# Nanobody design against methylated-DNA--[protein]-cysteine S-methyltransferase

An isoleucine on a loop of the target, touched by three binder residues at once, marked the site of the starting design. The target was the DNA repair enzyme methylated-DNA--[protein]-cysteine S-methyltransferase, and the binder was a 123-residue nanobody. Every structure and binding outcome here came from computation, not measurement.

Target sequence: MTVKFQEAVLNRVKQIPKGKVTTYGEIARVITGTVTAARAVGQAVARNQYPIIIPCHRVVRSSGDLGGYSLGLDKKIGLLSAEGIEIIGGKILNFEQVLFLFQEKNKRRKSSCVLIRSL

Starting nanobody: QVQLQESGGGLVQPGGSLRLSCAASGFTVSSYDMNWVRQAPGEGREWVSSILGKPSLTYYADSVKGRFTIARDNVKNTLYLLMDSLKSDDTAVYYCARVGYDDDDYYDYTVSWGQGTQVTVSS

Backbone model:
Amino acid sequence: MTVKFQEAVLNRVKQIPKGKVTTYGEIARVITGTVTAARAVGQAVARNQYPIIIPCHRVVRSSGDLGGYSLGLDKKIGLLSAEGIEIIGGKILNFEQVLFLFQEKNKRRKSSCVLIRSL
Amino acid sequence: QVQLQESGGGLVQPGGSLRLSCAASGFTVSSYDMNWVRQAPGEGREWVSSILGKPSLTYYADSVKGRFTIARDNVKNTLYLLMDSLKSDDTAVYYCARVGYDDDDYYDYTVSWGQGTQVTVSS
Repeated sequence: MTVKFQEAVLNRVKQIPKGKVTTYGEIARVITGTVTAARAVGQAVARNQYPIIIPCHRVVRSSGDLGGYSLGLDKKIGLLSAEGIEIIGGKILNFEQVLFLFQEKNKRRKSSCVLIRSL
Repeated sequence: QVQLQESGGGLVQPGGSLRLSCAASGFTVSSYDMNWVRQAPGEGREWVSSILGKPSLTYYADSVKGRFTIARDNVKNTLYLLMDSLKSDDTAVYYCARVGYDDDDYYDYTVSWGQGTQVTVSS
């Protein structure tokens, strides 16, 4: 896995609004054009050295199951619940209502380099 | 202008205590998730602790859990890190950080940093 891929993943994680979640597959789709890189997204998310600052707790499985978290599942539940997301039995309630999907090319971005901000 | 200014660092013996302060201006501390991050000599930055804006929940890295306490004083608009049972491994520059999004442009994720305060734990 390259530094550029991990930076791209974490830059997308920064864009997930408070009170919303997205999936490993959705991040993979936006970065690579397909969901097949979802496992590599999971690895990049797991390597996030700044939990809470970079909100990787907002990345879950497409089933609505929470997946893993670097600070432990109880902390992931606590963070999401603090944002108004209800979780029962390790699954997000009303998953469709809190699911965030990235807009295709909704950027104001020209062709210039995208710098990943230090934290 | 958002500004963060850390203070309260210094030299302490192992087992000692310090209280770090982060005076904030340009925003209300209780409205944002606030963080402590440290950087030891020759190493990358390490997340230490966070306190959420609302609700006021706290989180700690395993390396400091049970020894450090994050808190804020909303009247003084100041974030604190109370450090007890200090070890040589806690020697670092400590930074406070604010995570923010513009309400109108959430794609503009930002982190605002202070200049840091040095904590040195040595016998």

Residues were numbered sequentially along each chain, not by an antibody scheme. Each mutant was built from and compared with the best design so far, called the parent sequence.

## CDR3 and CDR2 at target Lys14, Ile53 and Leu79

The mutant changing binder Tyr109 to His was predicted to bind more weakly than the parent sequence. The tyrosine had rested against target Lys14 and hydrogen-bonded to the backbone of target Ile53. The shorter histidine may not have reached that backbone, although the mutant could not be placed reliably.

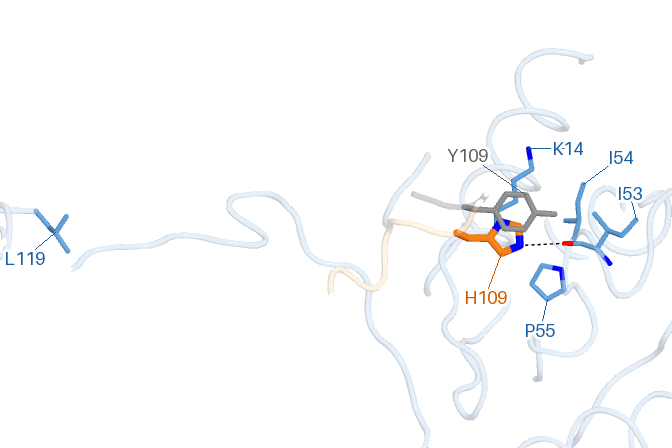
Tyr109 to His near target Lys14 and Ile53, with the old side chain gray, the new one orange and target residues blue. Throughout, dashed lines are the polar contacts of just the one model drawn; the description keeps to bonds found in a majority of the models.

With Pro55 to Glu, Tyr59 to Arg and Tyr109 to Phe combined, the nanobody ended up binding far worse in the prediction. Its Pro55 had touched target Ala82, and its Tyr59 had covered target Ile52, Lys75 and Leu79. The replacements brought charges to a largely nonpolar patch and removed the hydroxyl at binder position 109. No dependable binding mode emerged, and no single replacement could be blamed.

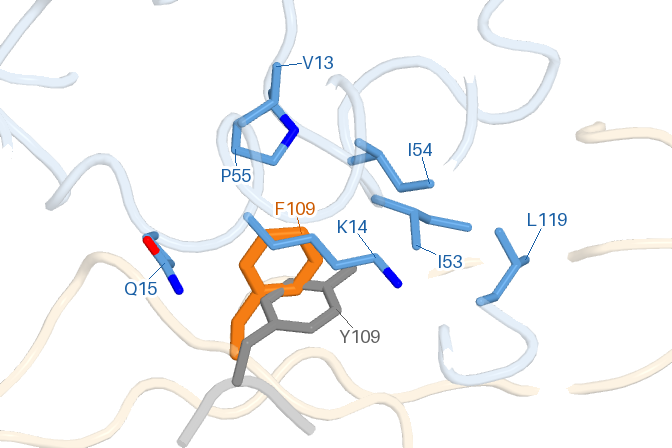
Tyr109 to Phe, overlaid on the earlier pose, near target Lys14, Ile53 and Ile54.

With Leu52 to Gly installed, the nanobody was modelled as a far inferior binder. The leucine had lain against target Leu79, and the mutant's placement was uncertain. Glycine probably gave up that hydrophobic contact and may also have loosened CDR2.

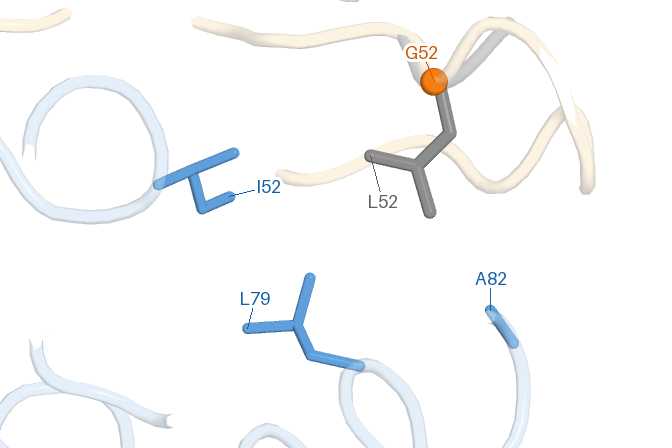
Leu52 to Gly, overlaid on the earlier pose, near target Ile52, Leu79 and Ala82.

Changing binder Tyr101 to Phe strongly disfavoured the computed interaction. The tyrosine had hydrogen-bonded to the backbone of target Lys14. Because phenylalanine lacks only the hydroxyl, that bond was probably important, though there was no trustworthy mutant complex to inspect.

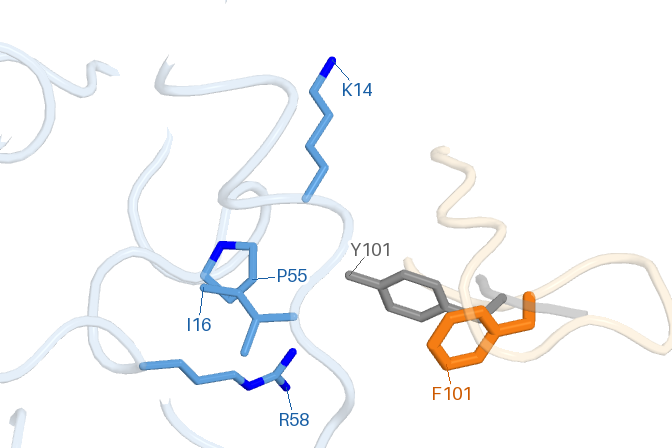
Tyr101 to Phe near target Lys14, Ile16 and Arg58.

Compared with the parent sequence, the binder carrying Val99 to Phe showed a large loss of predicted affinity. Valine had sat against target Ile53, where an aromatic ring may have been too bulky. The mutant found no convincing position on the target.

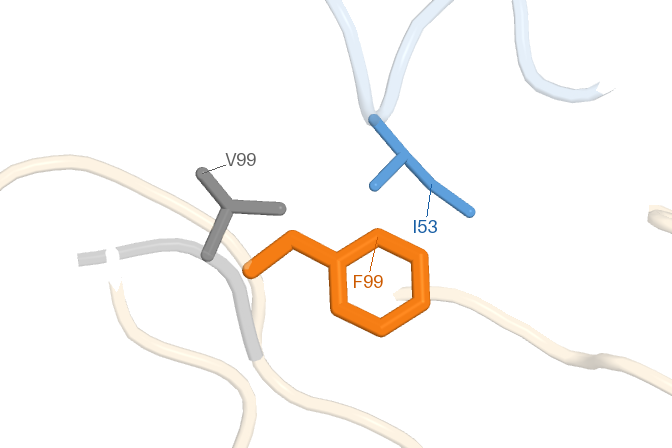
Val99 to Phe beside target Ile53.

## The CDR3 periphery and the surroundings of target Ile53

For binder Tyr106 to Gly, predicted affinity improved, and the mutant became the parent sequence. The tyrosine had touched target Pro17 and Phe100, whereas glycine made no consistent contact. Lost contacts did not explain a gain, but glycine may have let CDR3 settle more comfortably.

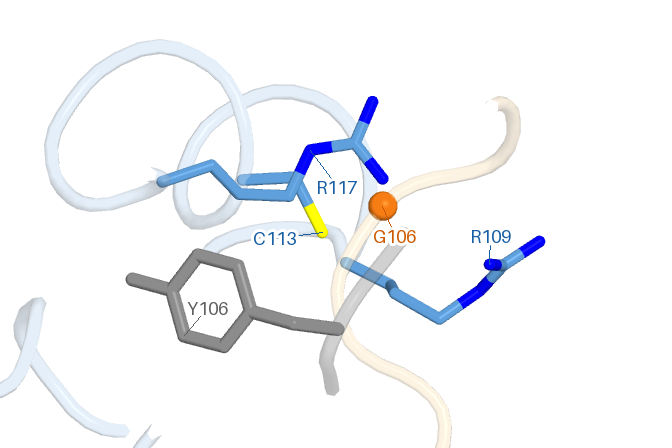
Tyr106 to Gly, with the old binder overlaid on the new pose, near target Arg109, Cys113 and Arg117.

The nanobody combining Asn35 to Ser, Asp104 to Lys and Val111 to Ile was predicted to be the stronger binder, and all three replacements were carried forward. Before and after, position 35 leaned on target Ile53, position 111 only grazed it, and position 104 had no lasting target partner. These contacts revealed neither why the mutant improved nor which replacement mattered.

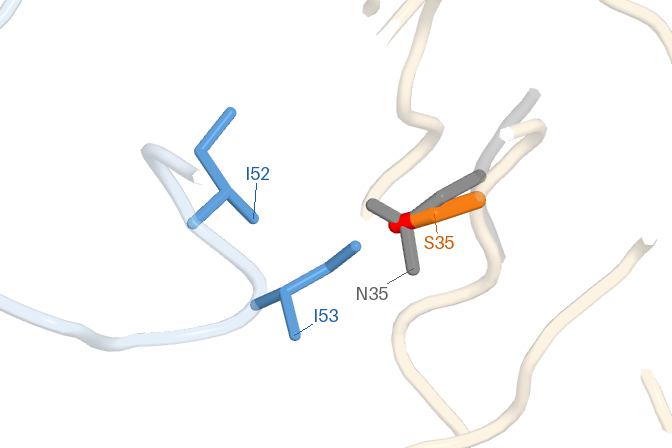
Asn35 to Ser near target Ile52 and Ile53.

As for Val99 to Ile, the nanobody was computed to bind far worse. Isoleucine still met target Ile53, but the binder shifted and its Tyr101 lost the hydrogen bond to the target's Lys14 backbone. Together with the phenylalanine result, this suggested a space too tight for even one extra carbon.

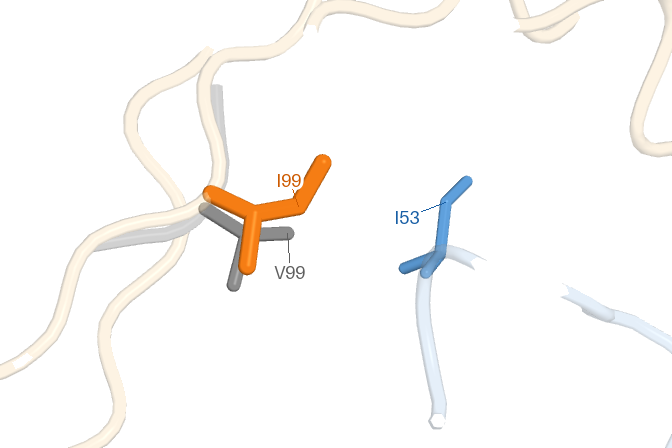
Val99 to Ile beside target Ile53.

With Asp103 to His installed, the nanobody was predicted to be a superior binder and became the parent sequence. Neither residue engaged the target consistently, so direct contacts left the gain unexplained. Removing a negative charge from the acidic CDR3 may have helped.

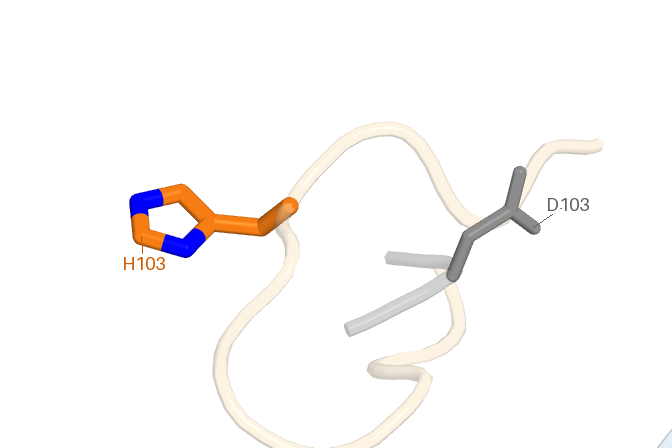
Asp103 to His, with the old binder overlaid on the new pose and no target residue close enough to draw.

Changing binder Asp108 to Phe heavily disfavoured the modelled interaction. The aspartate had held no regular target contact, and the mutant's position was unresolved, so the cause was unclear. A large hydrophobic ring may have disturbed the loop next to binder Tyr109.

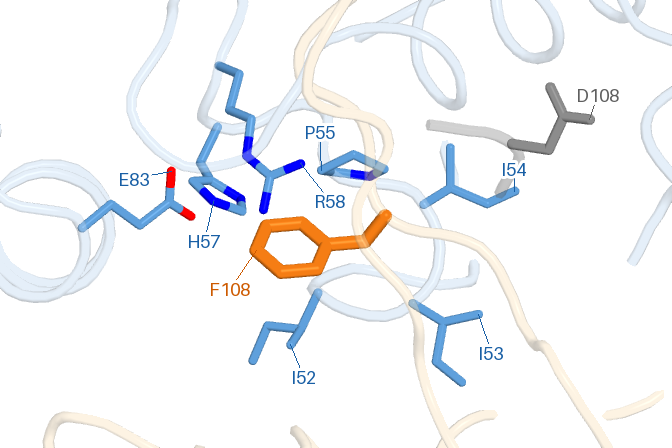
Asp108 to Phe, overlaid on the earlier pose, near target Ile53, His57, Arg58 and Glu83.

## The target helix at Leu79 and the Ile52–Ile53 loop

Relative to the parent sequence, the binder carrying Pro55 to Met showed a large drop in expected affinity. Both residues touched target Ala82, so contacts alone did not account for it. Proline's rigid ring may have held CDR2 in shape.

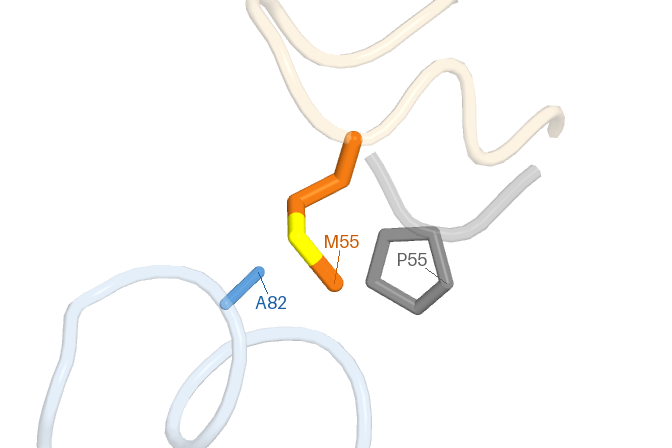
Pro55 to Met beside target Ala82.

For binder Ser50 to Val, Leu57 to Tyr and Tyr59 to Trp together, predicted affinity diminished sharply. Serine had met target Ile52, leucine had brushed target Gly78 and Ala82, and tyrosine had spanned target Ile52, Lys75 and Leu79. The mutant gave no reliable complex. Three larger side chains may have crowded this surface, but their effects could not be separated.

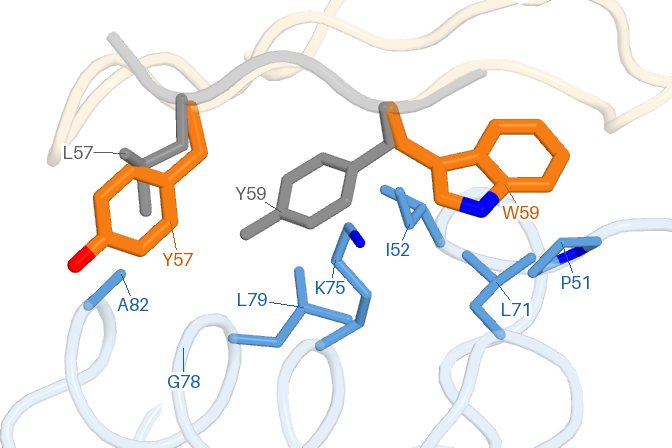
Tyr59 to Trp and Leu57 to Tyr, overlaid on the earlier pose, near target Ile52, Lys75, Gly78, Leu79 and Ala82.

The mutant changing only binder Tyr109 to Phe was modelled as weaker than the parent sequence. The ring stayed against target Lys14 but lost both its packing with target Ile53 and the hydrogen bond to that residue's backbone. Alongside the histidine result, this pointed to a need for a hydrogen-bond donor with tyrosine's reach.

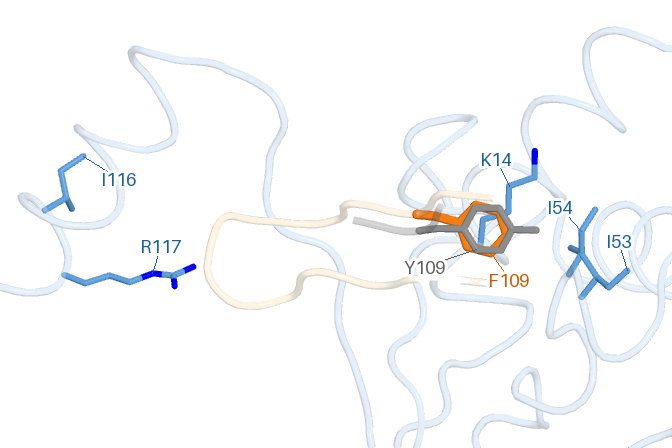
Tyr109 to Phe near target Lys14, Ile53 and Ile54.

As for Tyr59 to Phe, the nanobody was predicted to bind about as well as before, and the parent sequence was kept. Phenylalanine retained the contacts with target Ile52, Lys75 and Leu79 and added target Leu71. Elsewhere, binder Tyr101 lost a hydrogen bond it had by then formed with target Arg58. The ring at position 59 seemed to matter more than its hydroxyl, although a gain and a loss may have cancelled.

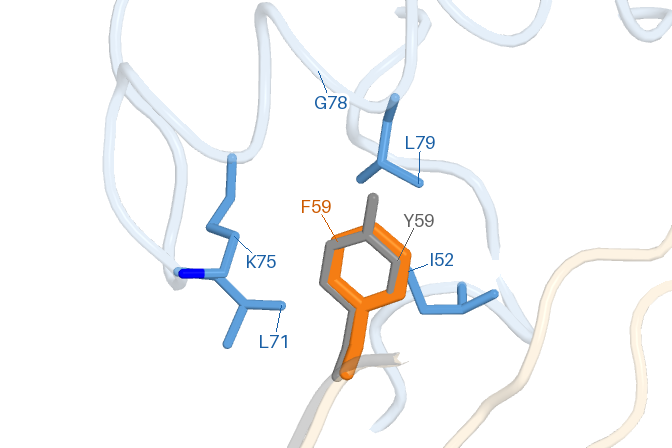
Tyr59 to Phe near target Ile52, Leu71, Lys75 and Leu79.

With Leu52 to His installed, the nanobody was computed to be a far inferior binder. Leucine had supplied a nonpolar partner for target Leu79, and the mutant could not be positioned with confidence. As with glycine, losing that hydrophobic fit was a plausible cause.

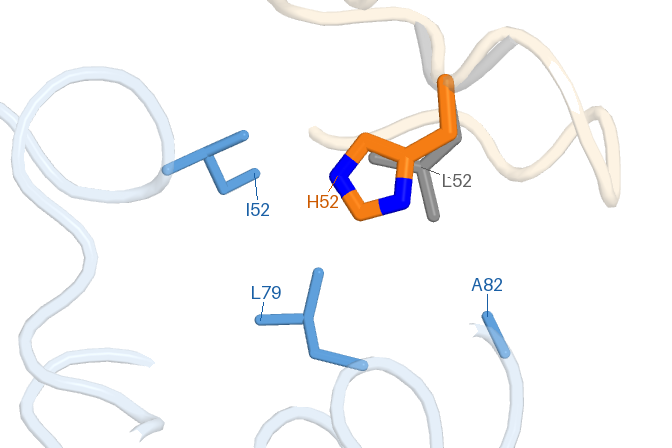
Leu52 to His, overlaid on the earlier pose, near target Ile52, Leu79 and Ala82.

## The whole interface

The best design carried Asn35 to Ser, Asp103 to His, Asp104 to Lys, Tyr106 to Gly and Val111 to Ile. It was predicted to bind far better than the starting nanobody, with a confidently modelled interface.

Final nanobody: QVQLQESGGGLVQPGGSLRLSCAASGFTVSSYDMSWVRQAPGEGREWVSSILGKPSLTYYADSVKGRFTIARDNVKNTLYLLMDSLKSDDTAVYYCARVGYDHKDGYDYTISWGQGTQVTVSS

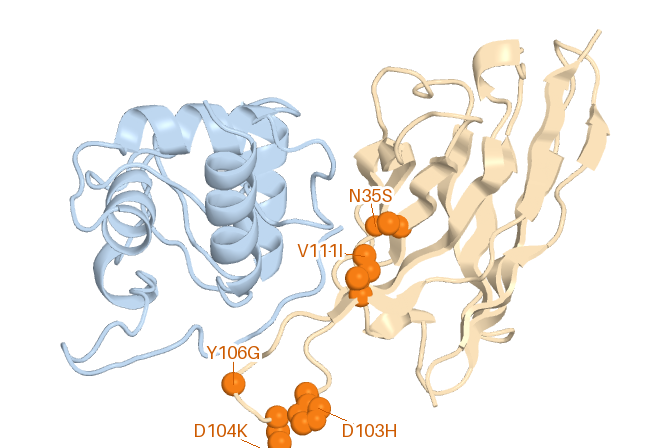
The final complex, with the target pale blue, the binder pale orange and side chains that differ from the start as orange spheres.

The predictions favoured a binder that fitted closely around target Ile53, with a compact valine at position 99 and tyrosines at 101 and 109 hydrogen-bonding to the target backbone. Along the target helix, they favoured a hydrophobic leucine at binder position 52, proline at 55, and tyrosine or phenylalanine at 59. Binder Asp33 formed a salt bridge with target Lys18, and framework Arg45 and Trp47 lay against target Tyr50, but these positions were never varied.

The predictions disfavoured enlarging binder position 99, removing either CDR3 tyrosine's backbone-binding hydroxyl, putting glycine or histidine at 52, methionine at 55 or phenylalanine at 108, and enlarging several CDR2 residues together. Every mutant with better predicted binding included a replacement at 103, 104 or 106, making that stretch of CDR3 the most promising place to vary while preserving the central contacts.